Client: My target is an ester cyclase, and my binder is a nanobody.

The target sequence is MSTIQEANKARIREFVQVVQNQQDVEACDRFFSPDFVNPDIEKVLATGKGETESFKDHVDGDKVLHRMLFRAFPDIRVSILDMAADGDKVWTMKRFQGTHLGPWMDVQPTGRSMCFEVVDIMRLQDGMIMDHQMVSTFERMVEHLRA

The starting nanobody is DVQLVESGGGLVQAGGSLRVSCAASGRTSSVLLYGWFRQAPGKEREFVAAIDPEDSTTYYADSVKGRFTISRDSAKNTVYLQMNSLKPEDTAVYYCAALVPRGFVFLDDKDDYNYWGQGTQVTVSS

This is the structural model for those sequences.
């Protein structure tokens, strides 16, 4: 594994610690390129589902998403279960744990504690996150909260 | 992969105390939570308490908060449920359970726990 790949993995670990575990949303500016693209951001921030915020770019969209998450699960913790680097991409398997103490869109708080999994694929250039793809169990978990 | 053995059940008068224990063995490194559930006759198994073995974070059902304490001895890999101020409605078979997550899980949902002990009877006389 190259020195650049080790540095990329270290940047993602730092992002998880600072932005996700310490809940320092404004620190996204230190990790994401101004050109950052998350193809799913508009789908995730669906208009009319109880949370409607405009965002000027995808970095700002990611901040909105994190604020929504921290409002719904104020005690959320993120564990890195595994990481792999391939070329300029870092694949990170994460576990999110928290208690549903605030609203998530149209879903009112249930008080239930829960855990879900995410695989993030982030491409880095010069230590900055350029794009993001993910696969997660979060949406299915939210549907169980509605039931 | 995970074996759980409960002990310490018995008969106690209302207002009394009892501690049940759960010895865990096997592939325990993947366990997210150890939990206690209970089942009274004619009722569904219900969540009582859970503990995260990594950081000792605890979770309780509302019906037992302030009366029951879950704890763990990491050296013995044994989970305890200290039950104080017992009431007749606490009468049940108490089951130890272990949660190894797949996908998403709810910590109070019996169907998300993968491994179970055989249970220990707790009877609270009025």
């Amino acid at each position: 594994m190259s020195t650049i790949q080790e540095a990329n993995k270290a940047r993602i670990r730092e992002f998880v610690q600072v932005v996700q575990n310490q809940q320092d949303v404004e620190a996204c500016d230190r990790f994401f390129s101004p050109d950052f693209v998350n193809p799913d951001i508009e789908k995730v921030l669906a208009t009319g589902k109880g949370e409607t915020e405009s965002f000027k770019d995808h970095v700002d969209g990611d901040k909105v998403l994190h604020r929504m998450l921290f409002r719904a699960f104020p005690d959320i913790r993120v564990s890195i279960l595994d990481m792999a680097a391939d070329g300029d991409k870092v694949w990170t398997m994460k576990r999110f744990q928290g208690t549903h103490l605030g609203p998530w869109m149209d879903v009112q708080p249930t008080g239930r504690s829960m855990c879900f999994e995410v695989v993030d694929i982030m491409r880095l250039q010069d230590g900055m996150i350029m794009d993001h793809q993910m696969v997660s169990t979060f949406e299915r978990m939210v549907e169980h909260l509605r039931a | 992969d995970v074996q759980l053995v409960e002990s310490g059940g018995g008969l106690v008068q209302a207002g009394g105390s009892l501690r049940v224990s759960c010895a865990a063995s096997g592939r325990t490194s993947s366990v997210l939570l150890y939990g206690w559930f209970r089942q009274a006759p004619g009722k569904e198994r219900e969540f009582v308490a859970a503990i995260d073995p990594e950081d000792s974070t605890t979770y309780y059902a509302d019906s037992v908060k302030g009366r029951f304490t879950i704890s763990r001895d990491s050296a013995k890999n044994t989970v305890y449920l200290q039950m104080n101020s017992l009431k007749p409605e606490d009468t049940a078979v108490y089951y130890c359970a272990a949660l190894v997550p797949r996908g998403f899980v709810f910590l109070d949902d019996k169907d998300d726990y993968n491994y179970w002990g055989q249970g220990t009877q707790v009877t609270v006389s009025s």

What does the site look like?

Consultant: It combines target strands, carrying R77, R95, Q97 and the stretch from R112 to E117, with a helical surface from T137 to L145. The binder's CDR3 loop pairs backbone to backbone with that stretch and lays F104 and F106 between strand and helix, while its CDR2 offers D52 and D55 to target R77. Numbering is sequential along each chain, with no antibody scheme applied. Every structure and outcome here is computed rather than measured.

Client: Does T57->S strengthen the binder's hold on the target?

Consultant: No, predicted binding stays roughly where it was. This CDR2 position only grazes target R77 as either threonine or serine, so the missing methyl group seems to matter little. The starting design remains the running best.

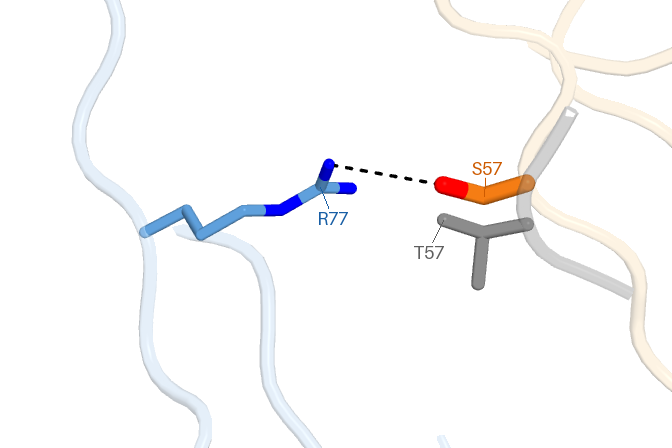
T57->S beside target R77, with the old side chain gray, the new one orange and the target residue blue. Here and below, any dashes link polar atoms that lie close in one sampled model; the description keeps to bonds found in a majority of the models.

Client: Is P101->T expected to increase affinity?

Consultant: No, a decrease is expected. The proline, in CDR3, brushes target R95 and E117, whereas threonine finds no steady partner. Salt bridges form from binder D52 to target R95 and from binder R102 to target E117. However, binder G103 loses its backbone hydrogen bonds to target E117 and T137, and binder L32 leaves target C115.

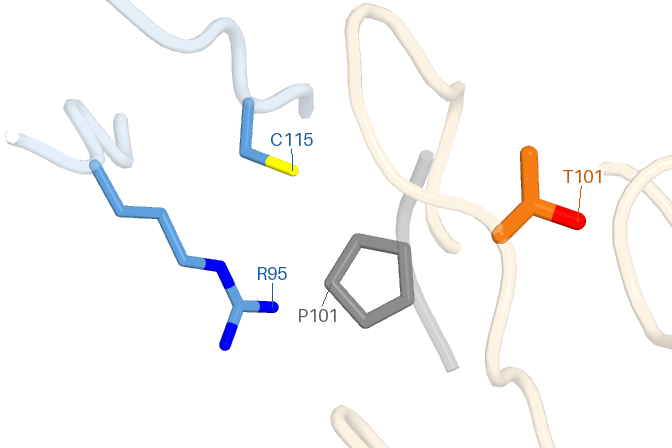
P101->T, with target R95 and C115.

Client: Does P101->D improve complementarity at the interface?

Consultant: No, modelled binding worsens. Aspartate makes no lasting target contact either. Binder R102 again pairs with target E117, and binder L32 again leaves target C115. Binder G103 keeps its bonds in this round, so their loss cannot explain both setbacks.

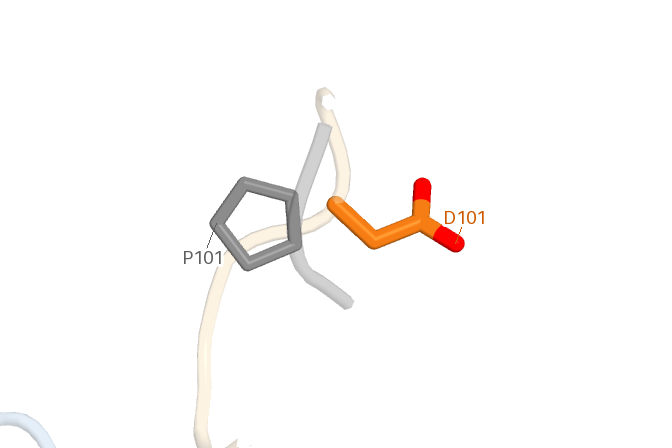
P101->D, with the old binder laid onto the new pose and no target residue near enough to draw.

Client: Does P101->K give the binder a firmer hold?

Consultant: Yes, it strengthens predicted binding and joins the running best. Lysine has no steady target contact itself. Binder D52 and R102 gain salt bridges to target R95 and E117 respectively, binder D108 settles against target R112, and binder L32 leaves target C115. Most of that also happens with threonine, so the contacts don't fully explain the gain.

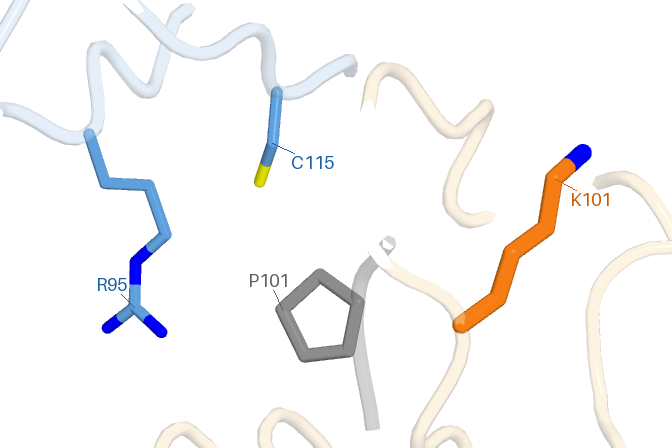
P101->K, with target R95 and C115.

Client: Should I expect higher affinity from R102->M?

Consultant: No, a large decrease is expected. In CDR3, methionine rests against target L81, M93 and E117 but cannot keep arginine's salt bridge to E117. Binder G103 also loses its bonds to target E117 and T137, and binder F104 trades target F116 for M114. The new greasy contacts apparently cannot repay the lost charge pair and backbone bonds.

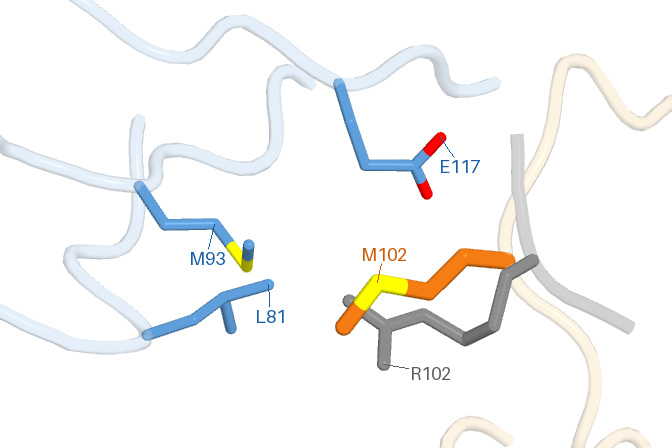
R102->M, with target L81, M93 and E117.

Client: Does L107->Y make the surfaces more complementary?

Consultant: Yes, computed binding improves, and the swap is carried forward. Tyrosine keeps this CDR3 position's backbone bond to target S113 and its contact with S113 and M114, then adds contact with C115 and a hydrogen bond to Q97. A ring tipped with a hydroxyl plausibly suits this partly polar surface.

Nearby, binder Y59 loses its bond to target Q97, and binder V105 stops leaning on target C115. Binder L32 meets target R95, while binder D52 switches from target R95 to R77.

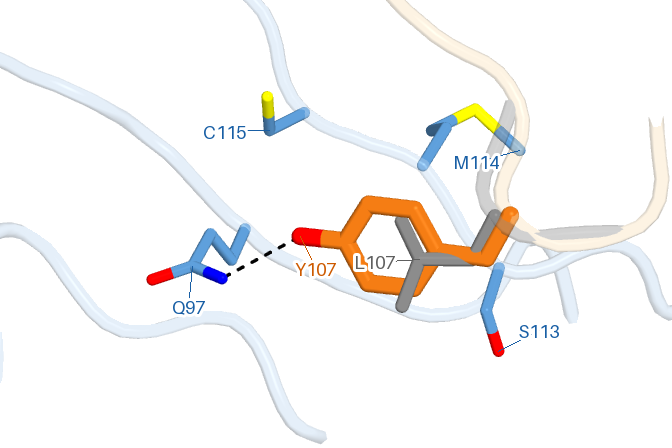
L107->Y, with target Q97, S113, M114 and C115.

Client: Does V105->A tighten the binder's grip?

Consultant: Yes, binding is predicted to strengthen, so alanine enters the running best. Both residues hydrogen-bond to target C115 through the backbone, which needs no large side chain. Binder L32 and R102 lose close packing with target R95 and E117 respectively, and no new contact explains the gain. Alanine may simply leave more room beside binder Y107.

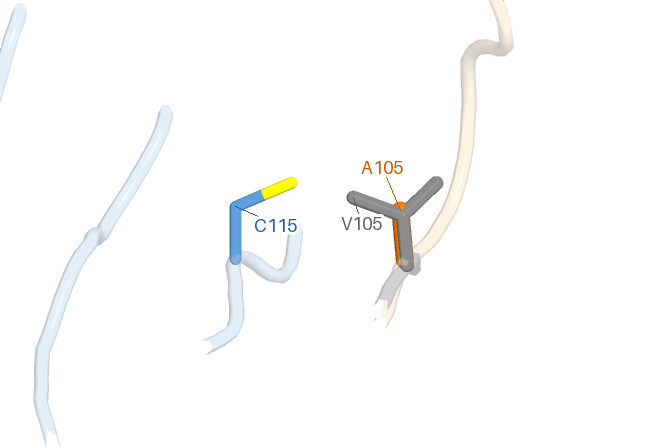
V105->A, with target C115.

Client: Is P53->T expected to raise affinity?

Consultant: No, a decrease is expected. Neither residue at this CDR2 position holds a contact with the target, and the new salt bridge from binder D52 to target R95 doesn't explain a loss. Proline restricts the backbone, so it may help shape the loop.

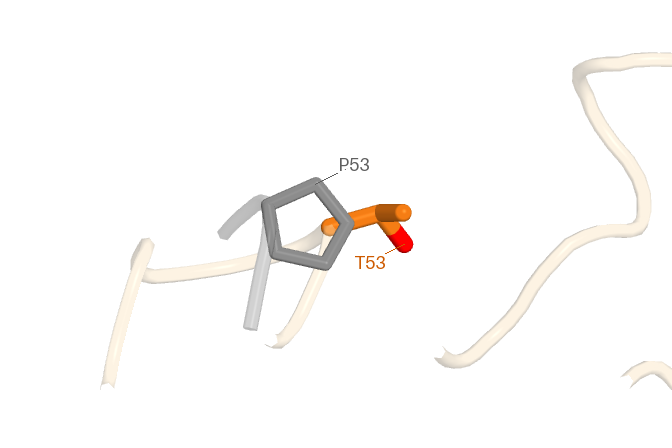
P53->T, with no target residue near enough to draw.

Client: Does F106->P improve the fit with the target?

Consultant: No, predicted binding worsens greatly, and the binder can no longer be placed reliably. The phenylalanine spans target R112 and M114 on the strand and M141, H144 and L145 on the helix. Proline removes that ring and constrains the backbone, and either change could upset CDR3.

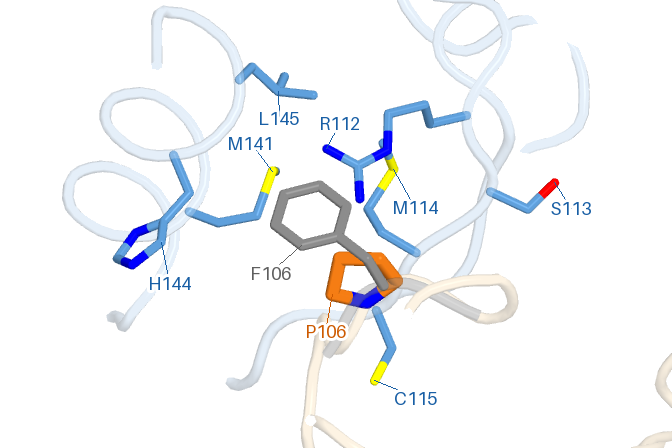
F106->P laid onto the earlier design's pose, with target R112 to C115, M141, H144 and L145.

Client: Does G103->S strengthen the hold on the target?

Consultant: No, modelled binding gets far weaker, with no dependable arrangement of the complex. The glycine's backbone hydrogen-bonds to target E117 and T137. That close approach probably needs glycine's lack of a side chain, or its unusual backbone freedom.

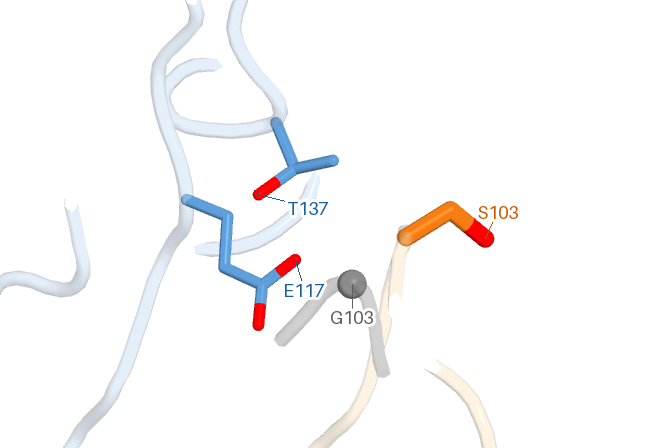
G103->S, with target E117 and T137.

Client: Is Y107->E expected to increase affinity?

Consultant: No, a steep drop is expected. Glutamate only rests on target S113, giving up the backbone bond there, the bond to Q97 and the contacts with M114 and C115. Binder D52 also loses its salt bridge to target R77. A flexible, charged side chain seems a poor substitute for the ring.

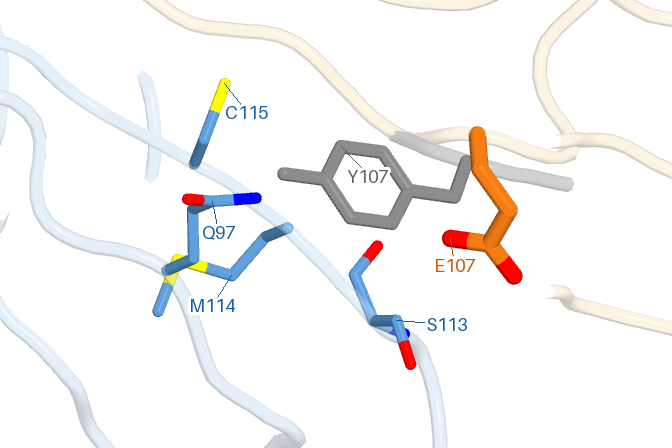
Y107->E, with target Q97, S113, M114 and C115.

Client: Does G103->Y improve complementarity?

Consultant: No, computed binding becomes much worse. Where glycine bonds to target E117 and T137, tyrosine yields no trustworthy placement, so its contacts are unknown. With serine also faring badly, this position appears to have little tolerance for a side chain.

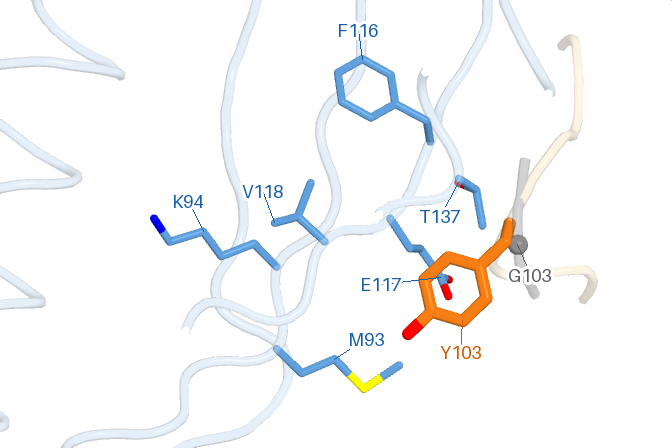
G103->Y laid onto the earlier design's pose, with target residues including M93, F116, E117 and T137.

Client: Does A105->F help the binder hold on?

Consultant: No, predicted binding gets weaker. Phenylalanine keeps the backbone bond to target C115 and adds side-chain contact with it, but binder Y107 loses its own contact there. The rings may compete for space, which would fit alanine also outdoing valine.

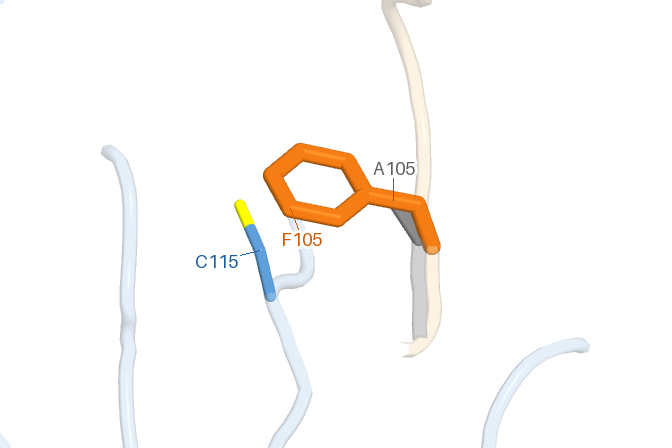
A105->F, with target C115.

Client: Would you expect Y107->Q to raise affinity?

Consultant: No, I would expect a large decrease. Glutamine keeps the backbone bond and contact with target S113, but loses Q97, M114 and C115. Since it is neutral, glutamate's charge is unlikely to be the whole problem: both lack tyrosine's broad face and reach.

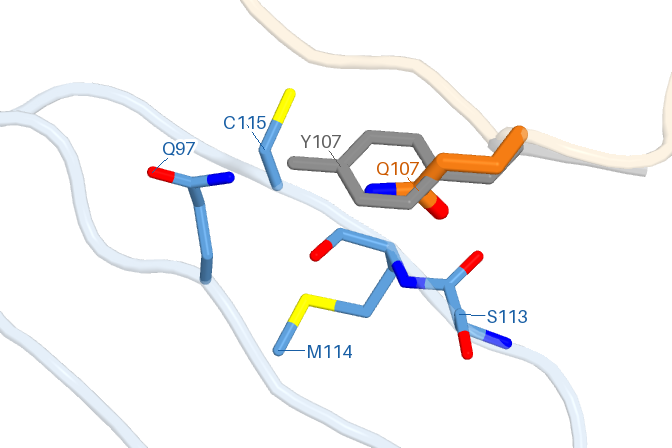
Y107->Q, with target Q97, S113, M114 and C115.

Client: Does F104->N make a better match at the interface?

Consultant: No, modelled binding worsens sharply, and the binder's position becomes uncertain. The phenylalanine nestles among target F116, T137, R140, M141 and H144. Small, polar asparagine presumably cannot fill that space.

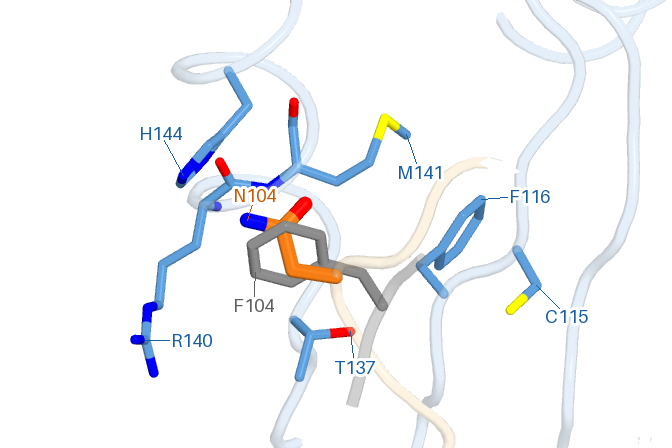
F104->N laid onto the earlier design's pose, with target C115, F116, T137, R140, M141 and H144.

Client: Does F104->Y strengthen the binder's grip?

Consultant: Yes, predicted binding strengthens, making this the running best. Tyrosine touches the same target residues as phenylalanine, supporting the idea that the ring matters. Binder L32 regains target R95, though binder R102 also approaches that like charge. The hydroxyl shows no new hydrogen bond, so the source of the gain is unclear.

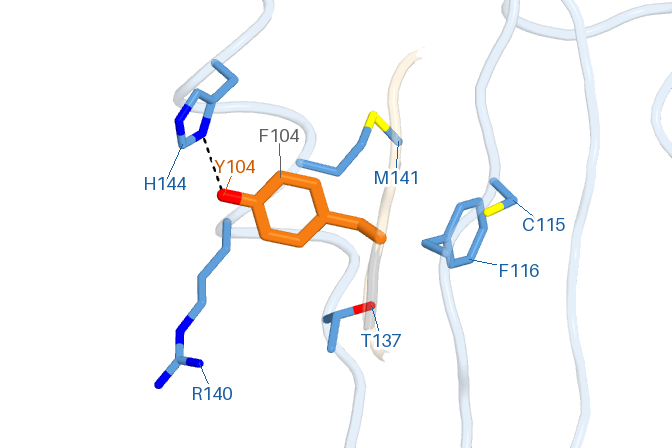
F104->Y, with target C115, F116, T137, R140, M141 and H144.

Client: Which design comes out best overall?

Consultant: The one carrying P101->K/F104->Y/V105->A/L107->Y. It is predicted to bind far better than the start, and its interface is modelled with confidence.

Its sequence is DVQLVESGGGLVQAGGSLRVSCAASGRTSSVLLYGWFRQAPGKEREFVAAIDPEDSTTYYADSVKGRFTISRDSAKNTVYLQMNSLKPEDTAVYYCAALVKRGYAFYDDKDDYNYWGQGTQVTVSS

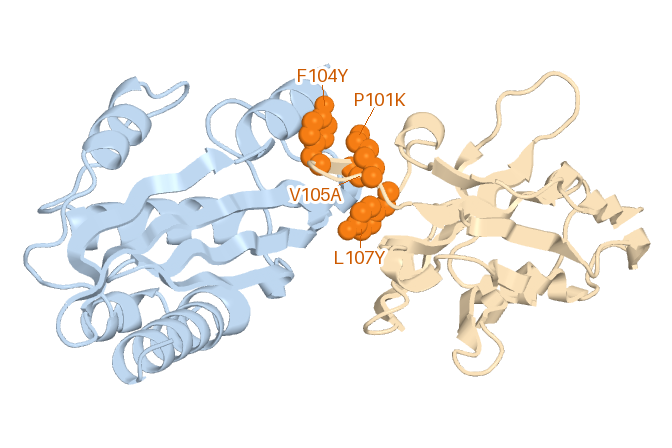
The whole final complex, target pale blue and binder pale orange, with side chains that differ from the start as orange spheres.

Client: So what does this target want from a binder?

Consultant: The predictions favor a CDR3 that runs along the target's strand, with the backbone at binder positions 103, 105 and 107 bonded to target E117, C115 and S113. On the binder, that goes with glycine at 103, a small residue such as alanine at 105, and tyrosine at 107 to cover the strand and reach target Q97. Aromatic rings at binder 104 and 106 bridge strand and helix, with tyrosine preferred at 104.

Around that core, the favored design pairs charges: binder R102 with target E117, binder D108 with target R112, and binder D52 and D55 with target R77, although no round tests those aspartates. Binder K101 and P53 are also preferred, despite having no steady target contact.

The predictions argue against adding a side chain at binder 103, bulk at 105, threonine or aspartate at 101, or methionine in place of arginine at 102, and against removing the rings at 104, 106 or 107.